Mutational analysis of a minibinder against a Phaeodactylibacter protein

The target is an N-acetyltransferase domain-containing protein from Phaeodactylibacter, possibly represented here by a single domain. Its binding site combines strands and loops, with exposed aromatic, aliphatic and acidic side chains.

Target sequence: MKVRHKSSGELIEARVEPVEGKDWANIEKNNAFQFDWTLEKRHETYKVRLDSDEEILGLISFKDIPGEFRIHICLIEVNRRDVGRKKRYDHLAGCLLAFACEQSFKRDYEGYVSLRPKTELIGHYVSKYGFRQLGKNLFVELADAERLINEYLNNGR

Starting minibinder, 63 residues: MTLKEFNREARKAFRELGPNNGVMLEILSDKKFKLIFTSGKEIIVKKSEFTLEQLIKIVKEVV

The two are predicted to dock like this:
Amino acid sequence: MKVRHKSSGELIEARVEPVEGKDWANIEKNNAFQFDWTLEKRHETYKVRLDSDEEILGLISFKDIPGEFRIHICLIEVNRRDVGRKKRYDHLAGCLLAFACEQSFKRDYEGYVSLRPKTELIGHYVSKYGFRQLGKNLFVELADAERLINEYLNNGR
Amino acid sequence: MTLKEFNREARKAFRELGPNNGVMLEILSDKKFKLIFTSGKEIIVKKSEFTLEQLIKIVKEVV
Repeated sequence: MKVRHKSSGELIEARVEPVEGKDWANIEKNNAFQFDWTLEKRHETYKVRLDSDEEILGLISFKDIPGEFRIHICLIEVNRRDVGRKKRYDHLAGCLLAFACEQSFKRDYEGYVSLRPKTELIGHYVSKYGFRQLGKNLFVELADAERLINEYLNNGR
Repeated sequence: MTLKEFNREARKAFRELGPNNGVMLEILSDKKFKLIFTSGKEIIVKKSEFTLEQLIKIVKEVV
């Protein structure tokens, strides 16, 4: 997968990997993330980083709900340095969302992924990532999940 | 029809109605599940009673 270096437009090789023991200590000590990620240790938690660098650029946690045939995103956050107008890299959240979609297909849930964002963020997820609304829950599936994978994991291929 | 197949067919049926149509399945117990629709309507279904006929009935009622 690739993320975009915003100032140059260059696409840079990135990867999504499980958060490991040493990463938890770094996340807890680092002021890079606003949310308390220690609560997410009970869930599947993944990091996005550049292939060439160990800095954690974003985090996602989700739980598997096999009885409902879906993945539910519990928390997603981009490094503070990459939020807003002065961000270094773009497409970080998109890569994490697309990874969740890929996991849903691998688990035979056909790309079914849900989240429950704050009300002010609903429009953002719908317009930017193509989520559909069900009350306070949002979801993607099938072709919508495939579009995310193609855009962010496969870089349009 | 399994619960997985029912969930898939329900989501497909509502997706084909257009972008403002959706359904979500939530487990309530070992005997019951709930369907939640974009309209905000909710229907409780017994796991022993879900069928293709029930799906068609649900779609007609919600639409």

The starting binder uses its first helix and first strand. On the helix, Lys4 rests on target Phe69, Asn7 hydrogen-bonds to the target Glu68 backbone, Arg11 meets target Glu110, Tyr112 and Glu141, and Arg15 lies against target Leu142. On the strand, Met24 contacts target Leu134 and Asn137, and Ile27 contacts target Gly67 and Glu68.

All structures and effects are computed, and none has been confirmed by experiment. Each mutation is made in the binder and judged against the incumbent, the best design up to that point.

1. The predicted consequence of L3F is preserved binding. Neither leucine nor phenylalanine at this position in the first helix makes steady contact with the target, so the aromatic ring appears to find no partner. The starting design remains the incumbent.

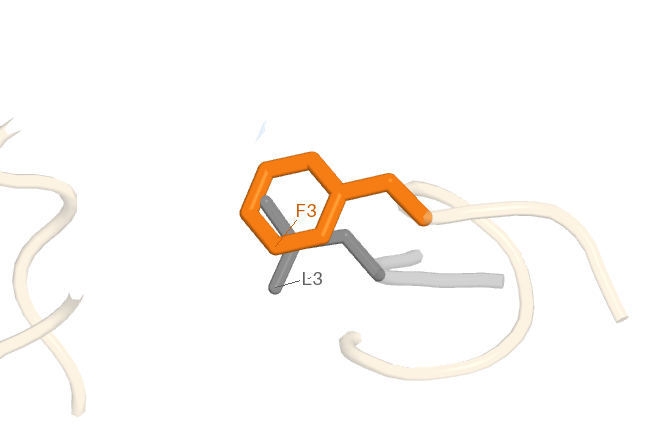
L3F with the old binder overlaid on the new pose, showing the old side chain in gray and the new one in orange, with no target residue (blue in the close-ups) near enough to draw. In every panel, a dashed line is a polar contact in that particular model; some don't hold up in repeat predictions, and the text doesn't count them.

2. The I36M mutant seems, in the model, to bind less strongly than the incumbent. Ile36, in the second strand, only grazes target Leu134, and the methionine mutant cannot be placed with confidence. A beta-branched residue may support this strand better than flexible methionine, but no reliable contacts are available to check that. Ile36 stays.

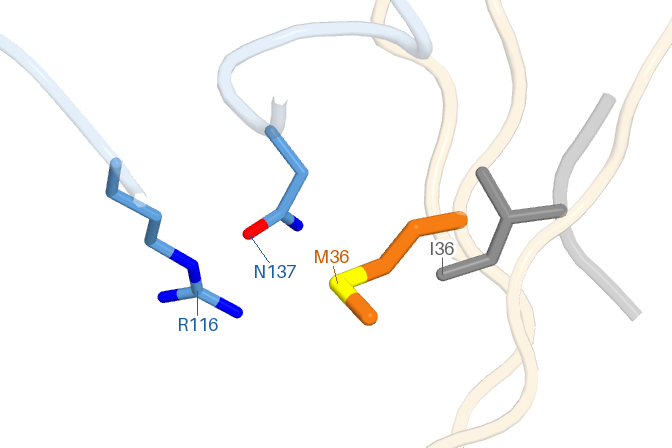
I36M, shown with target Arg116 and Asn137.

3. Predicted affinity after K4R stands level with that of the incumbent. Arginine keeps the packing of helical Lys4 on target Phe69 and adds a hydrogen bond to the target Pro66 backbone. Either long, basic side chain evidently serves, and the extra bond brings no clear gain. Lys4 is retained.

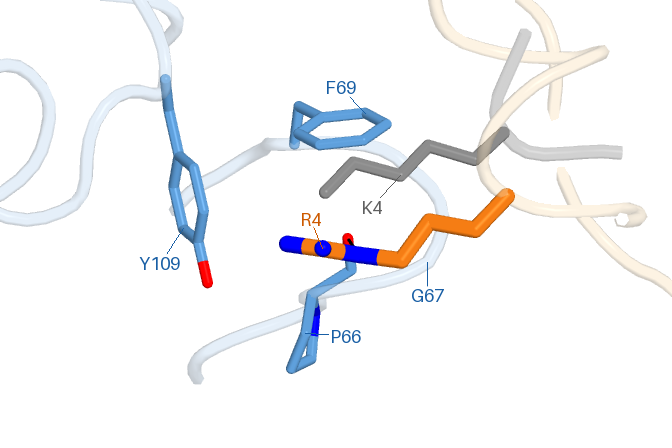
K4R with the old binder overlaid on the new pose, beside target Pro66, Gly67, Phe69 and Tyr109.

4. Against the incumbent, L3W likely ties on predicted binding. Tryptophan, like leucine and phenylalanine at this helix position, finds no lasting contact with the target. Added bulk seems to offer nothing here, and the mutation is dropped.

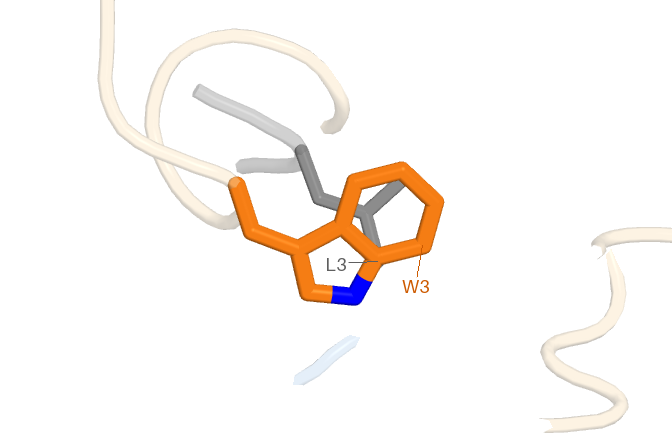
L3W with the old binder overlaid on the new pose and no target residue within drawing range.

5. With N7V, interaction with the target is predicted to be strongly favored. Helical Asn7 gives up its hydrogen bond to the target Glu68 backbone, and valine packs on target Phe69 instead. Binder Arg11 gains hydrogen bonds to the backbone of target Glu68 and Phe69, and binder Arg8 gains one to that of target Asp108. A small nonpolar side chain plausibly suits the aromatic ring better than an amide and lets the neighboring arginines reach the backbone. This mutant becomes the incumbent.

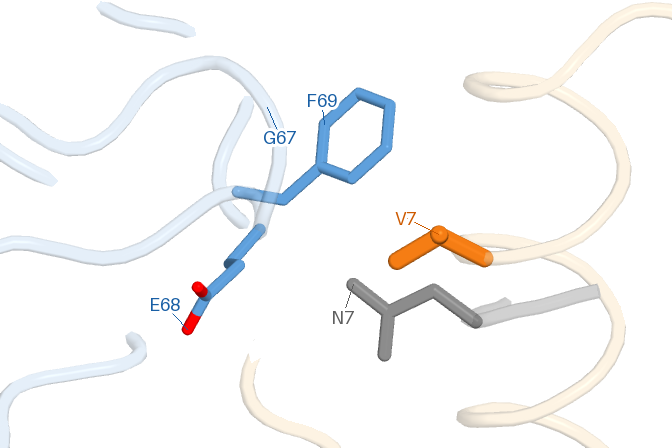
N7V with the old binder overlaid on the new pose, beside target Gly67, Glu68 and Phe69.

6. The computed effect of I27N on binding is neutral. In the first strand, asparagine trades the packing of Ile27 on target Gly67 and Glu68 for a hydrogen bond to the Gly67 backbone, while the main-chain bond to Glu68 survives. Helix contacts also shift: binder Lys4 gains a salt bridge with target Asp108, for example, as binder Arg8 loses its hydrogen bond to that residue. The exchanges appear to balance, and Ile27 stays.

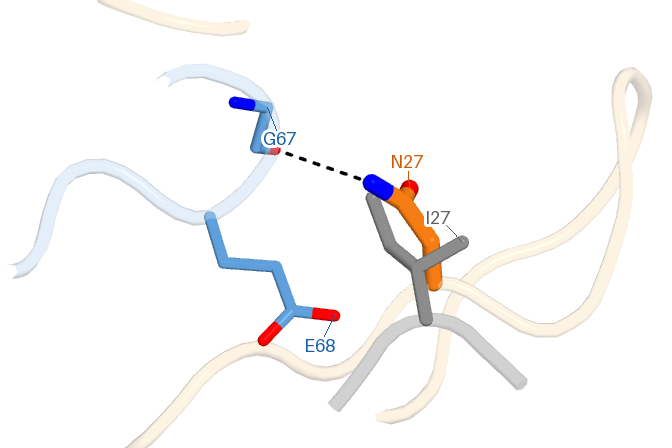
I27N, shown with target Gly67 and Glu68.

7. The predicted consequence of I27V is greatly weakened binding. Valine keeps the main-chain bond and packing with target Glu68 but no longer rests on Gly67, and binder Met24 loses its packing on target Arg70. These small changes do not account for so large a drop, particularly as asparagine is tolerated without the isoleucine packing. The mutation is discarded.

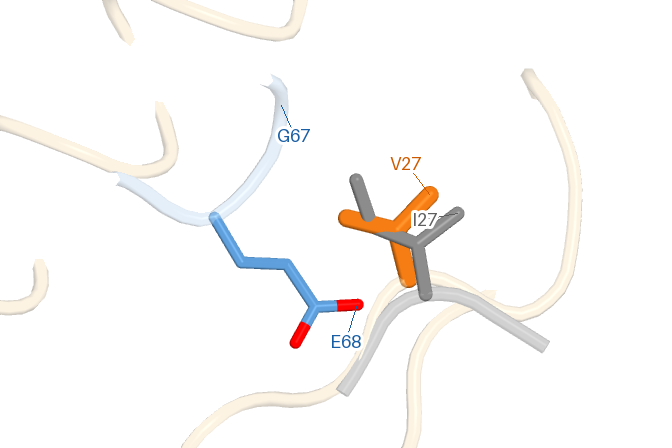
I27V, with target Gly67 and Glu68 alongside.

8. The N21S mutant appears to bind far less strongly than the incumbent in the prediction. Position 21 lies in the loop before the first strand, and neither residue touches the target consistently, so contacts do not explain the result. Asparagine may help shape the loop. It is retained.

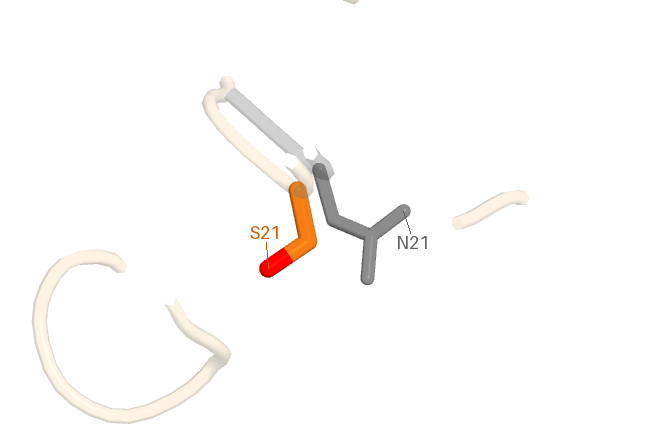
N21S, with no target residue near enough to be shown.

9. Modelled affinity after E26L is about equal to that of the incumbent. Glu26, in the first strand, forms salt bridges with target Arg70 and Arg116, whereas leucine only brushes target Glu68 and Arg70. The charge pairs seem to contribute little net binding, perhaps because water competes for them. The incumbent is unchanged.

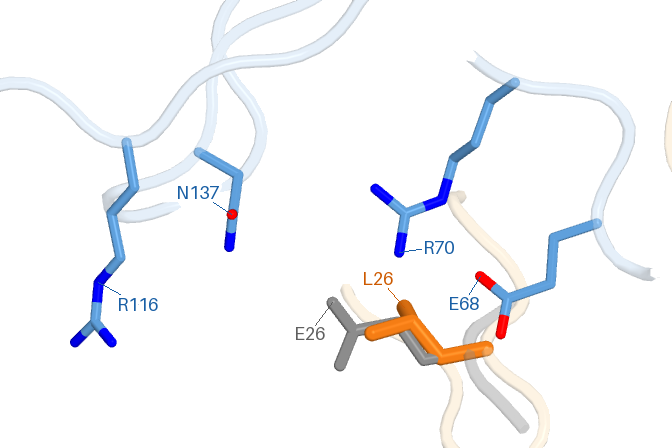
E26L among target Glu68, Arg70, Arg116 and Asn137.

10. Against the incumbent, R8N likely loses on predicted binding. Asparagine at this helix position still packs on target Phe69 but lacks the hydrogen bond from Arg8 to the target Asp108 backbone. Binder Arg11 also loses its bonds to the backbone of target Glu68, Phe69 and Tyr109, although binder Glu26 gains packing on Glu68. The long arginine may anchor the helix where Arg11 can engage. Arg8 stays.

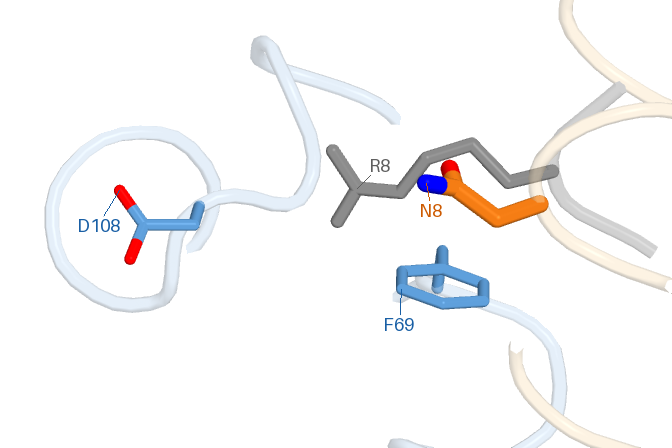
R8N, shown with target Phe69 and Asp108.

11. With K4N, interaction with the target is expected to be disfavored. The packing of Lys4 on target Phe69 shrinks to glancing contact with Gly67 and Phe69. Binder Arg11 loses its packing on Phe69 and its bonds to the Glu68 and Phe69 backbone, while binder Arg15 gains packing on target Glu141. Since lysine and arginine both work, this helix position probably needs their reach and perhaps their charge. The mutation is not kept.

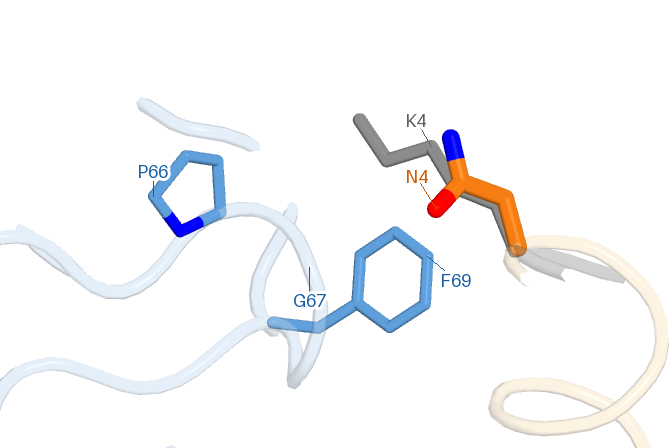
K4N beside target Pro66, Gly67 and Phe69.

12. The computed effect of T51N on binding is favorable. This loop position has no steady target contact before or after, but the first helix rearranges its contacts. Binder Leu3 now packs on target Phe69, and binder Lys4 packs against target Asp108 and forms a salt bridge with it. Binder Arg8 leaves Phe69, and Arg11 and Arg15 lose salt bridges with target Glu110. The benefit is presumably indirect, and its origin is unclear. N7V/T51N becomes the incumbent.

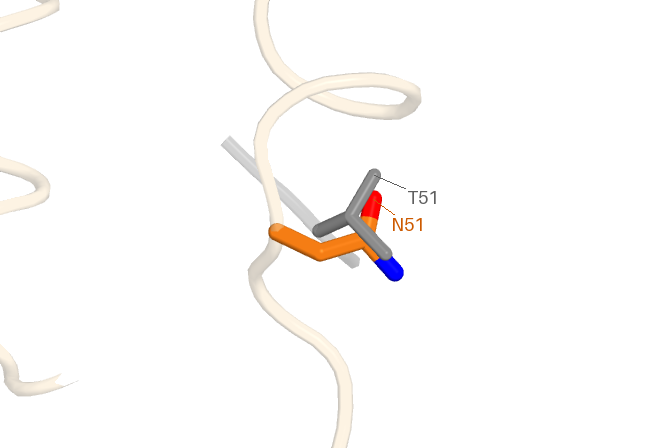
T51N with the old binder overlaid on the new pose and no target residue close enough to draw.

13. The predicted consequence of T2D is weakened binding. Neither residue, just ahead of the first helix, contacts the target steadily. Binder Arg15 leaves target Leu142 and pairs with target Asp144, but comes close to the like-charged target Arg132. Binder Arg11 loses its bond to the target Tyr109 backbone, Met24 loses packing on target Tyr112, and Leu25 gains packing on target Phe69. The lost packing may matter, though the link to position 2 is uncertain. Thr2 stays.

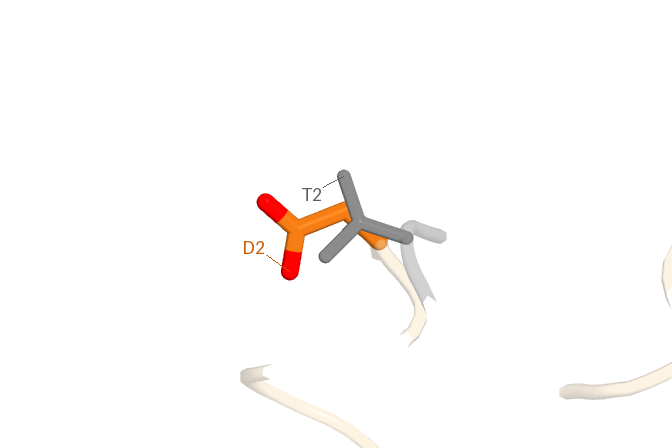
T2D, with no target residue in drawing range.

14. Made on the N7V/T51N incumbent, N21S again seems to give far weaker predicted binding. Loop residue Asn21 now just brushes target Arg132, and serine has no steady contact. The helix exchanges the Leu3 and Lys4 contacts gained with T51N for earlier ones, including salt bridges to target Glu110. A large loss in two backgrounds suggests a structural role for Asn21, which is kept.

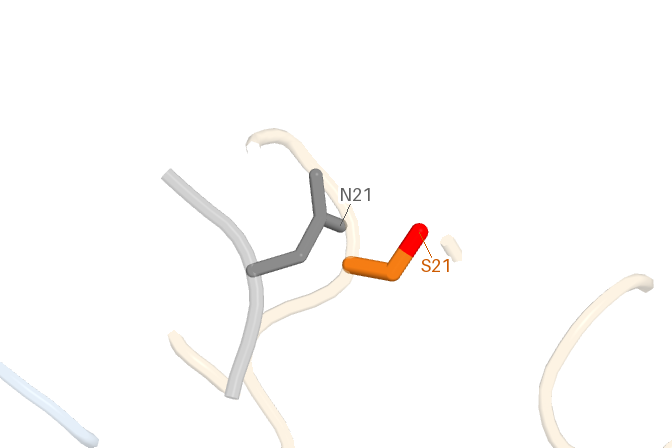
N21S in the N7V/T51N background, with no target residue close enough to appear.

15. Predicted affinity after G22N stands level with that of the incumbent. Loop residue Gly22 makes only faint contact with target Leu134 and Phe139. Asparagine packs on both and on target Arg132, and hydrogen-bonds to the target Gln133 backbone. Binder Arg11 gains salt bridges with target Glu110 and Glu141, and Arg8 returns to target Phe69, but the Leu3 and Lys4 contacts gained with T51N disappear. Gains and losses may cancel, and Gly22 remains.

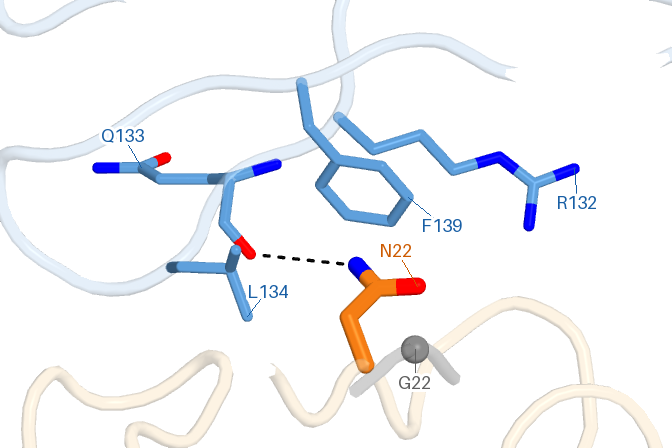
G22N among target Arg132, Gln133, Leu134 and Phe139.

16. Against the incumbent, I27A likely ties on predicted binding. Alanine loses side-chain packing on target Glu68 but preserves the strand's main-chain bond to it. Elsewhere, binder Arg15 shifts toward target Arg132, Glu141 and Asp144, and hydrogen bonds from binder Arg11 to target Tyr109 and binder Pro19 to target Arg132 are lost. Tolerance of alanine means that smaller size alone cannot explain the valine result. Ile27 is retained.

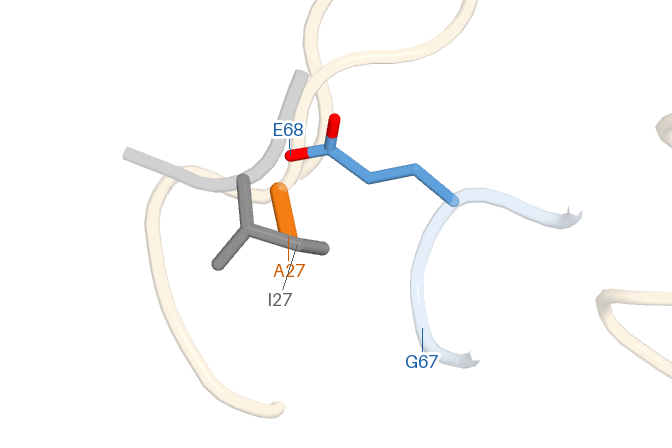
I27A next to target Gly67 and Glu68.

17. With R11Q, interaction with the target is predicted to be disfavored. Helical Arg11 hydrogen-bonds to the backbone of target Glu68, Phe69 and Tyr109 and packs on target Tyr112; glutamine keeps only the Glu68 bond. The Leu3 and Lys4 contacts gained with T51N also go, while binder Arg8 and Arg15 pick up others. The shorter, neutral amide probably cannot bridge these backbone groups as a guanidinium does. Arg11 stays.

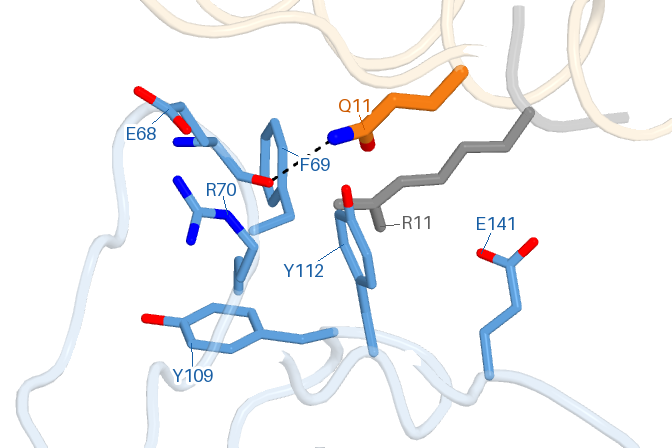
R11Q among target Glu68, Phe69, Arg70, Tyr109, Tyr112 and Glu141.

The best design overall is N7V/T51N, which has a confidently modelled interface and far better predicted binding than the start.

Final sequence: MTLKEFVREARKAFRELGPNNGVMLEILSDKKFKLIFTSGKEIIVKKSEFNLEQLIKIVKEVV

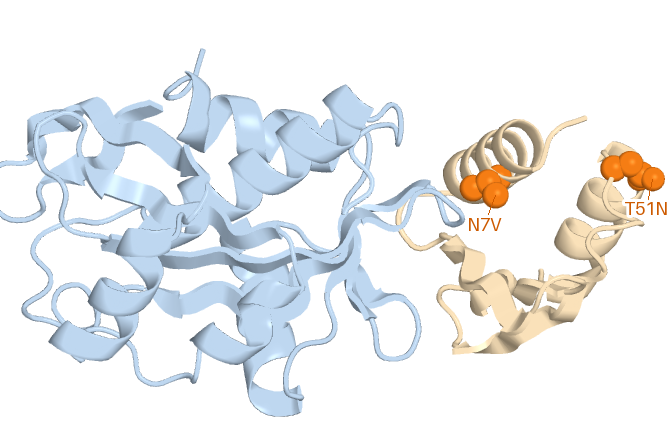
The whole final complex, with the target in pale blue, the binder in pale orange and the side chains that differ from the start as orange spheres.

The predictions favor a binder helix that covers target Phe69 with nonpolar surface and reaches the surrounding backbone and acidic groups with long, basic side chains. That means valine in preference to asparagine at position 7, lysine or arginine at 4, arginine at 8 near target Asp108, and arginine at 11 to bridge target Glu68, Phe69 and Tyr109. Shorter neutral amides at 4, 8 and 11 are disfavored.

The first strand completes the modelled interface through main-chain bonds from Val23 to target Tyr112 and from position 27 to target Glu68. Met24 packs among target Arg70, Tyr112, Leu134 and Asn137, and helical Arg15 meets target Glu141 and Leu142, although positions 15, 23 and 24 are not varied here. Position 27 accepts isoleucine, asparagine or alanine, but valine carries a large, unexplained predicted penalty.

Among residues with little direct contact, the predictions favor asparagine at 21 and 51, and disfavor serine at 21, aspartate at 2 and methionine at 36. Larger aromatics at 3, added contacts at 22 and the salt bridges at 26 offer no clear predicted advantage.